A minibinder against the putative methyltransferase RcsF

The binder covered a surface of the putative S-adenosylmethionine-dependent methyltransferase RcsF made mostly of loops, with a few strands, where charged side chains lay among aromatic rings and prolines. All structures and binding outcomes here were computed, not measured.

Target sequence: MTHSVSPIGYIRSCFMEKFAIPRQPLLAPAARGTLELLPPFDQVEALEGLEQVSHVWLLFLFHQALEDKPRLKVRPPRLGGNRSLGVFATRATHRPNGIGQSVVRLEGFEAGRLWLSGIDLLDGTPVLDIKPYVPYADAVADARNGIADAPPPGIAVEWSEQARRQAHEHGQRLRQPVAELIEQCLAQDPRPAYQKPEPGRRYGVRLWDLDVHWHYPRPDLIRVLDVAGGD

Starting binder: GLYDDLEELIERHFPRFERRYRRYNRRYSREDLLYRFMNEVSYEVEELLDDDMSEEEIEEAIEEAEDEVLRNRLRRLRR

Predicted starting complex, target first:
């Protein structure tokens, strides 16, 4: 039996590319976005009661990883390290039906829009459903996961004078916590674990309309080189 | 190892896709464009790999990842 589902809305996010998105939700509190609701869900009636809720589940599509061919095993560096695992033991994006889930902070809402923080969703992500996070039911304090048994270790982030100045200026222009976001995302070390260090290799990502560049002067340190504005 | 070969294989694809990829990333130097291509493709392909894959299967995974990267750029332009 097949059942069709339709989005209730779309995410507007600072993340324009998959690279450097935090590996799990809530790891970058400065990552702000909105859920823009489609009719008829853009009426405030659908949101009544959410004023009492600090966090929501988002059920969404990995819309850029939807594939026709089923995949039984994946290699998820974001969860469980550098080995191939059965797809259902992972939170990999390439998975049957492409359904993702995230717990995000609800900062506020109005008819047709929710303001969110701690997001890990790509701009334009179709959202299928919203549910309140219920701490006594959703938090399982004695749970174990031997594949992802601890939060990933952070990496130190330093800034060139140019990059720090640019992040401040763009933060004012965008009215967003640009420097904080960059630091929180890079502290998760977006480099794939399998990559060898290579002198001079530059990394970059687009956040909002910004091109952020960095490199690794040492294996345990990121240096932000510049934060170039605009397209 | 596998990952040493992977990055070399991905890099060999860049000349064939450079013009298409630059169309969506016009502001970058060629060196920056190469590194972004490498990182985006390697990010997409990583989930597709298995320890037992032949080189041919790895090449197919790279092509699938490249297609995903290009589709993502196209969707961004049209939103």
């Amino acid at each position: 039996m097949t059942h069709s589902v339709s989005p209730i809305g779309y995410i507007r996010s600072c993340f324009m590319e998959k690279f450097a998105i935090p590996r799990q939700p809530l790891l970058a509190p400065a990552a702000r976005g909105t859920l823009e609701l489609l009719p008829p869900f853009d009426q405030v009636e659908a949101l009544e009661g959410l004023e009492q809720v600090s966090h929501v589940w988002l059920l969404f599509l990995f819309h850029q990883a939807l594939e026709d061919k089923p995949r039984l095993k994946v290699r998820p560096p974001r969860l469980g390290g550098n080995r191939s695992l059965g797809v259902f033991a992972t939170r990999a994006t390439h998975r049957p039906n492409g359904i993702g889930q995230s717990v995000v902070r609800l900062e506020g809402f109005e008819a047709g829009r929710l303001w969110l923080s701690g997001i890990d969703l790509l701009d334009g992500t179709p959202v299928l459903d919203i549910k309140p996070y219920v701490p006594y039911a959703d938090a399982v304090a004695d749970a174990r996961n031997g594949i992802a048994d601890a939060p990933p270790p952070g990496i130190a982030v330093e800034w060139s004078e140019q990059a720090r100045r640019q992040a401040h200026e763009h933060g004012q222009r965008l009215r967003q916590p640009v420097a904080e976001l960059i630091e929180q995302c890079l502290a998760q070390d977006p480099r794939p674990a399998y990559q060898k260090p290579e002198p001079g290799r530059r990394y970059g990502v687009r956040l909002w309309d910004l091109d952020v560049h960095w490199h690794y002067p040492r294996p345990d340190l990121i240096r932000v080189l510049d934060v170039a504005g605009g397209d | 190892g596998l990952y040493d070969d992977l990055e070399e294989l991905i890099e060999r694809h860049f000349p064939r896709f450079e013009r298409r990829y630059r169309r969506y990333n016009r502001r970058y130097s060629r060196e920056d464009l190469l590194y972004r291509f490498m990182n985006e493709v390697s990010y997409e392909v990583e989930e597709l790999l298995d320890d037992d894959m032949s080189e041919e299967e790895i090449e197919e995974a790279i092509e699938e990842a490249e297609d995903e990267v290009l589709r993502n750029r196209l969707r961004r332009l049209r939103r």

The 79-residue binder made most of its contacts through its second helix. Each candidate was built from the incumbent, the best design so far, and compared with it. Residues are the binder's unless assigned to the target.

Candidate 1. The binder bearing glutamate in place of Asp50, lysine in place of Arg71 and glutamine in place of Arg73 underperformed the incumbent in predicted binding. No reliable pose emerged. Of the old residues, only Arg73 had made a firm contact, a salt bridge to target Glu17 that neutral glutamine could not reproduce.

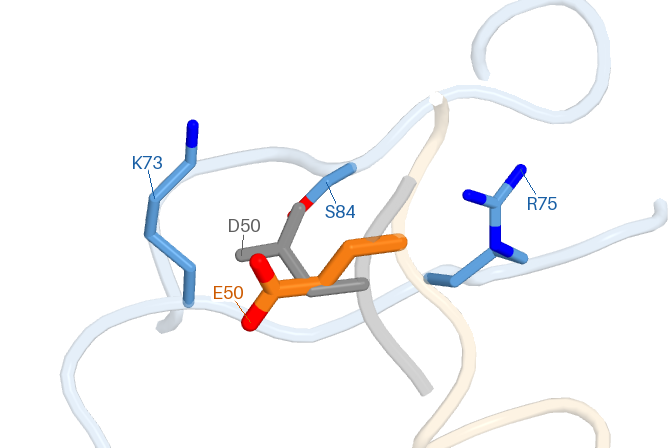
Glutamate in place of Asp50 near target Lys73, Arg75 and Ser84, with old side chains gray, new ones orange and the target blue. Throughout, dashed lines are the polar contacts of just the one model drawn; the description keeps to bonds found in a majority of the models.

Candidate 2. With methionine in place of Tyr35, asparagine in place of Glu40 and phenylalanine in place of Tyr43, all in the second helix, the binder ended up binding better in the model. Met35 lay along target Arg202, Tyr203 and Gly204, whereas tyrosine had rested on Arg201. Asn40 replaced a like-charge encounter with target Glu17 by a hydrogen bond, and Phe43 added target Phe19 to its contact with Lys18. Relieved repulsion and broader packing plausibly both helped. This became the incumbent.

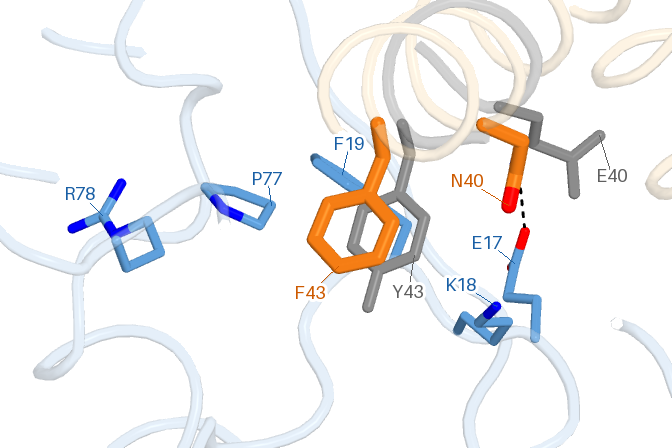
Phenylalanine in place of Tyr43 and asparagine in place of Glu40, with target Glu17, Lys18 and Phe19.

Candidate 3. Carrying tryptophan in place of Asn39, alanine in place of Asn40 and leucine in place of Glu47, the binder was predicted to bind worse. Its placement was uncertain. The changes removed side chains that had hydrogen-bonded to the target at the Gly204 backbone, Glu17, and Thr93 and His94, respectively.

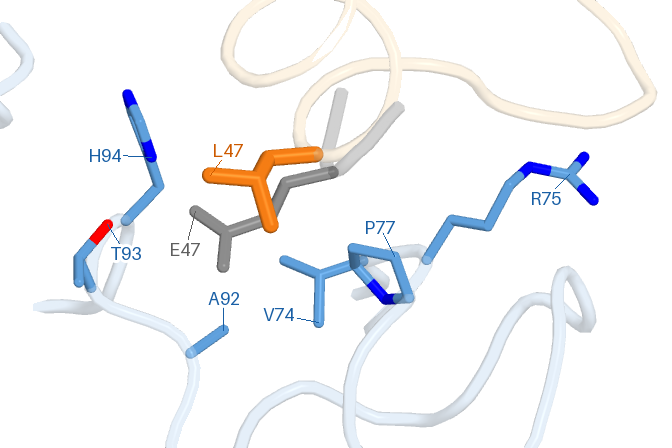
Leucine in place of Glu47, with target Ala92, Thr93 and His94.

Candidate 4. Given methionine in place of Glu46, leucine in place of Glu47, threonine in place of Asn72 and histidine in place of Arg73, the binder's modelled grip held about level. Leu47 gave up the hydrogen bonds to target Thr93 and His94 but packed against Pro77 and His94. Met46 still touched target Tyr194, Thr72 lost a bond to target Met16, and His73 only grazed target Glu17. Neither Glu47 nor Arg73 appeared indispensable, but the incumbent stayed.

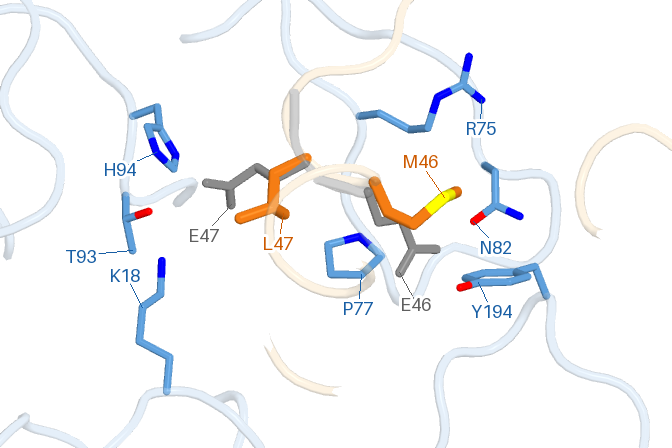
Leucine in place of Glu47 and methionine in place of Glu46, with target Pro77, His94 and Tyr194.

Candidate 5. After tyrosine was put in place of Asn40, aspartate in place of Glu47 and valine in place of Leu48, the binder showed a large loss in predicted affinity. It had no dependable pose. Tyrosine may have crowded target Glu17, while the shorter residues may have fallen short of target His94.

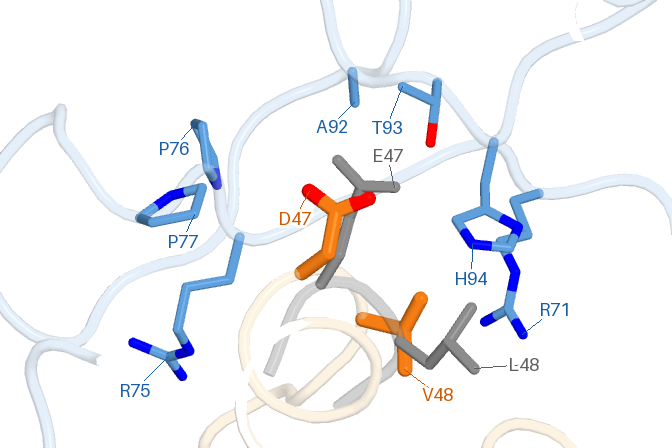
Aspartate in place of Glu47 and valine in place of Leu48, with target Arg71, Thr93 and His94.

Candidate 6. Carrying tyrosine in place of Met35, threonine in place of Glu68 and histidine in place of Asn72, the binder formed a weaker computed interaction. Tyr35 touched only target Arg202. In the third helix, Thr68 lost glutamate's salt bridge to target Lys18 and hydrogen bond to His94. His72 kept asparagine's contacts and added a bond to target Gln64, so the other two changes were the likelier causes.

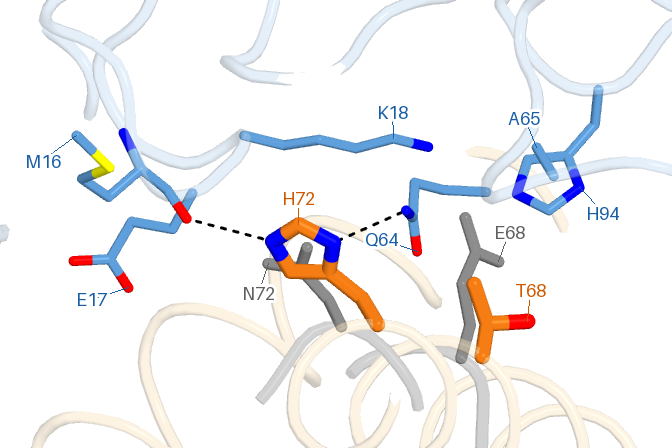
Histidine in place of Asn72 and threonine in place of Glu68, with target Met16, Lys18, Gln64 and His94.

Candidate 7. The binder bearing tyrosine in place of Glu7, serine in place of Asp32 and aspartate in place of Glu46 fell below the incumbent in predicted binding. Asp46 gained a salt bridge to target Arg75 as Asp51 lost its own. The other changes forfeited bridges to target Arg201 and Arg202, suggesting that this basic stretch preferred acidic partners.

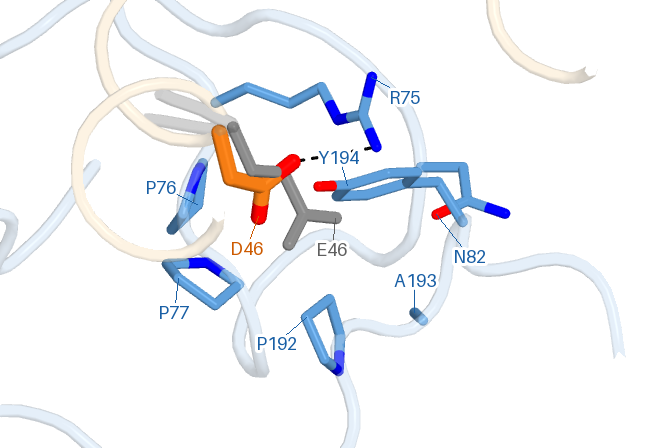
Aspartate in place of Glu46, with target Arg75, Pro77 and Tyr194.

Candidate 8. With lysine in place of Glu46, leucine in place of Asp50 and glutamate in place of Asp51, the binder ended up binding far worse in the model. No credible pose was found. Two acids had been removed and a positive charge added near target Arg75, the partner of Asp51, making repulsion a plausible cause.

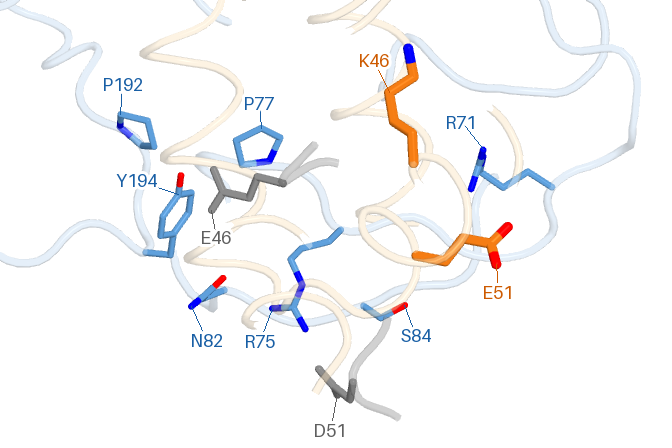
Lysine in place of Glu46 and glutamate in place of Asp51, laid onto the earlier design's pose near target Arg75 and Pro77.

Candidate 9. Carrying tyrosine in place of Asn39, leucine in place of Ser42 and glutamine in place of Glu46, the binder was predicted to bind much worse. Its pose was unresolved. Ser42 and Glu46 had rested on target Tyr194, and Asn39 had fitted against target Phe19 and Gly204. Like tryptophan earlier, tyrosine may have been too bulky at position 39.

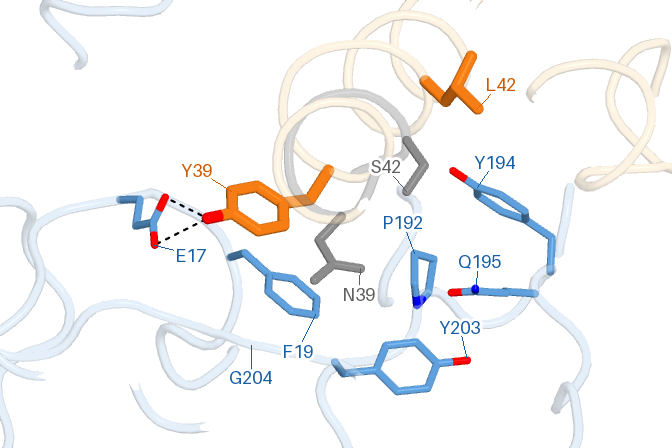
Tyrosine in place of Asn39 and leucine in place of Ser42, with target Phe19, Tyr194 and Gly204.

Candidate 10. Given tyrosine in place of Ser42 and histidine in place of both Glu64 and Glu68, the binder's modelled hold loosened. Tyr42 added packing on target Pro192, but Leu6 and Glu7 lost contacts with target Tyr194. The histidines surrendered salt bridges to target Arg71 and Lys18, which the extra packing apparently did not repay.

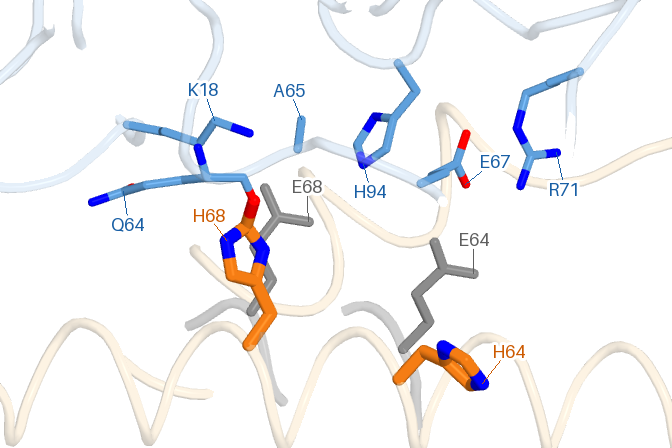
Histidine in place of Glu68 and Glu64, with target Lys18, Gln64 and Arg71.

Candidate 11. After valine was put in place of Asn40, glutamine in place of Leu49, aspartate in place of Glu64 and lysine in place of Arg76, predicted affinity dropped sharply. The binder could not be placed with confidence. Leu49 had scarcely met the target, whereas Glu64 had paired with target Arg71 and Arg76 had bonded to target Met16. Valine could not keep Asn40's hydrogen bond to target Glu17, though no change was isolated.

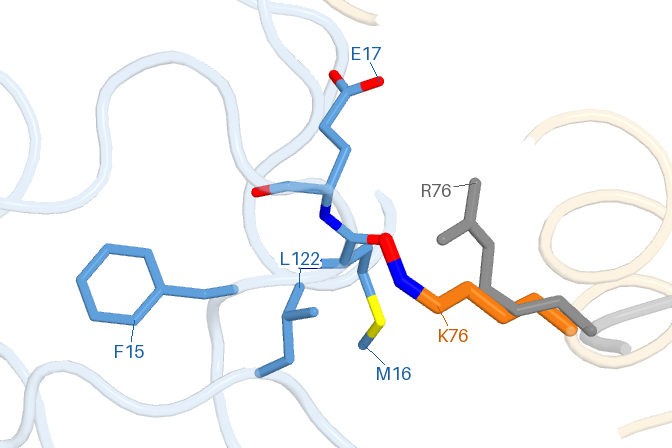
Lysine in place of Arg76, with target Phe15, Met16 and Glu17.

Candidate 12. Carrying arginine in place of Glu7, tyrosine in place of Glu47 and glutamine in place of Arg75, the binder made a weaker computed interaction. Arg7 turned the first helix's salt bridge with target Arg201 into a meeting of like charges. Tyr47 traded hydrogen bonds for packing, much as leucine had, and position 75 remained marginal. The charge reversal was the likeliest cause.

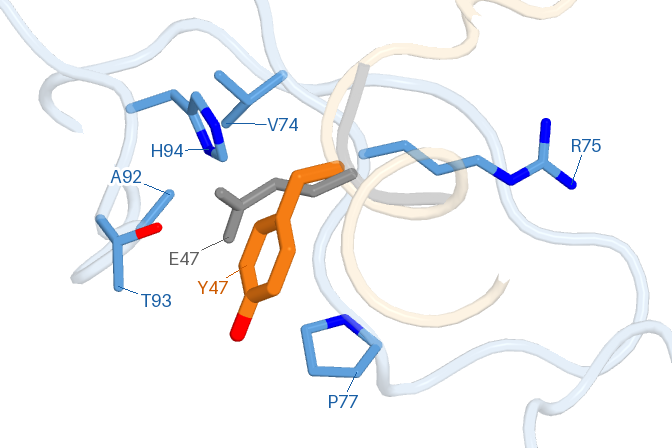
Tyrosine in place of Glu47, with target Pro77, Ala92 and His94.

Candidate 13. The binder bearing phenylalanine in place of Tyr3, aspartate in place of Glu46 and glutamate in place of Asp51 outperformed the incumbent in predicted binding. Near the amino terminus, Phe3 lost a hydrogen bond to target Arg75 but packed on both it and Tyr194. Asp46 took over the salt bridge to target Arg75 as Glu51 disengaged, and bonded to the target's Ala193 backbone. Since Asp46 had also appeared in the weaker candidate 7, any benefit probably depended on the accompanying changes. All three were kept.

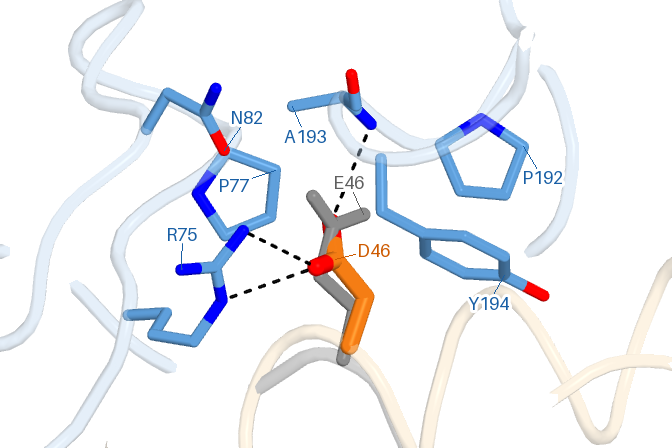
Aspartate in place of Glu46, with target Arg75, Pro192, Ala193 and Tyr194.

Candidate 14. With glutamate in place of Asp32 and glutamine in place of both Glu64 and Arg76, the binder ended up binding better in the model. The longer Glu32 kept the bridge to target Arg202 and reached His213. Gln64 gave up a bridge to target Arg71 but turned repulsion from target Glu67 into a hydrogen bond. Gln76 preserved the contacts with target Met16, which evidently needed no charge. This became the incumbent.

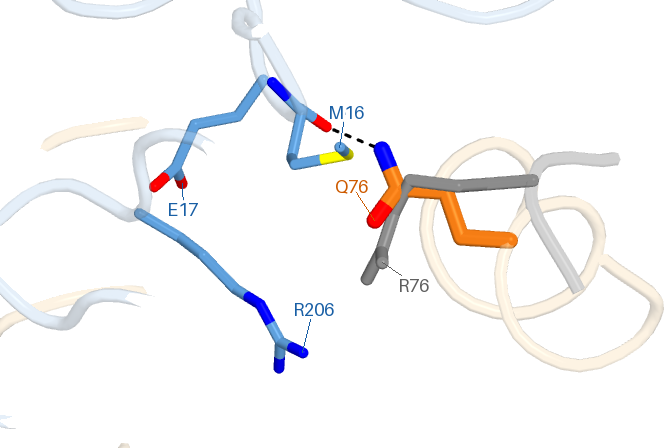
Glutamine in place of Arg76, with target Met16, Glu17 and Arg206.

Candidate 15. Carrying valine in place of Leu6, leucine in place of Glu44, glutamate in place of Asp67 and tyrosine in place of Arg75, the binder was predicted to bind better. Val6 still touched target Tyr194, Leu44 lost a salt bridge to target Lys18, and Glu67, like aspartate, made no lasting contact. Tyr75 bonded to target Glu17, whereas arginine had engaged target His63 and Asp123. Elsewhere, Leu49 settled on target Tyr194. These contacts did not clearly explain the gain. All four changes were kept.

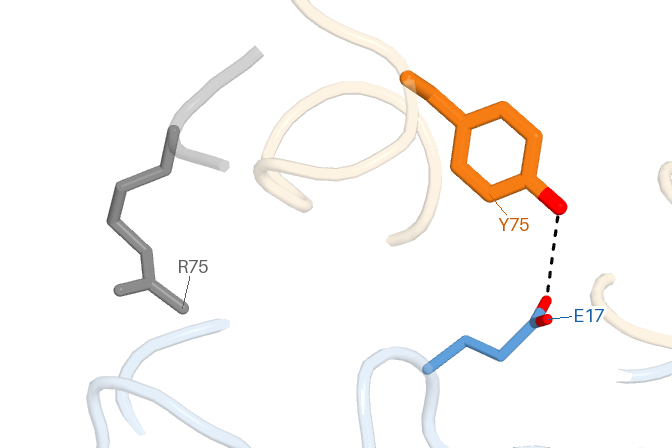
Tyrosine in place of Arg75 near target Glu17, with the old binder laid onto the new pose.

The best design combined the changes of candidates 2, 13, 14 and 15. It had a confidently modelled interface and was predicted to bind far better than the starting binder.

Final binder: GLFDDVEELIERHFPRFERRYRRYNRRYSREELLMRFMNNVSFLVDELLDEDMSEEEIEEAIEQAEEEVLRNRLYQLRR

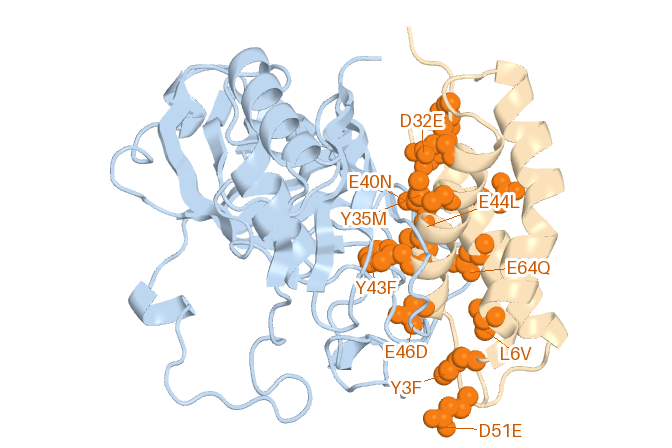
The final complex, with the target pale blue, the binder pale orange and side chains that differ from the start as orange spheres.

Because changes came in groups, the preferences of single positions remained inferences. Along the second helix, the predictions favored flexible, nonpolar Met35 against the target's Arg202 to Gly204, and aromatic Phe43 against its Lys18 and Phe19. They favored small, neutral hydrogen-bonding residues at 39 and 40, facing target Gly204 and Glu17. Acids suited position 7 by target Arg201, 32 by Arg202 and His213, 46 by Arg75, and 68 by His94, while neutral glutamine suited 64, between target Glu67 and Arg71. Glu47 bonded extensively to target Thr93 and His94, although leucine was tolerated in one combination. The predictions argued against bulky rings at 39, nonpolar or aromatic residues at 40, and positive charges at 7 or 46, where the target presented arginines of its own.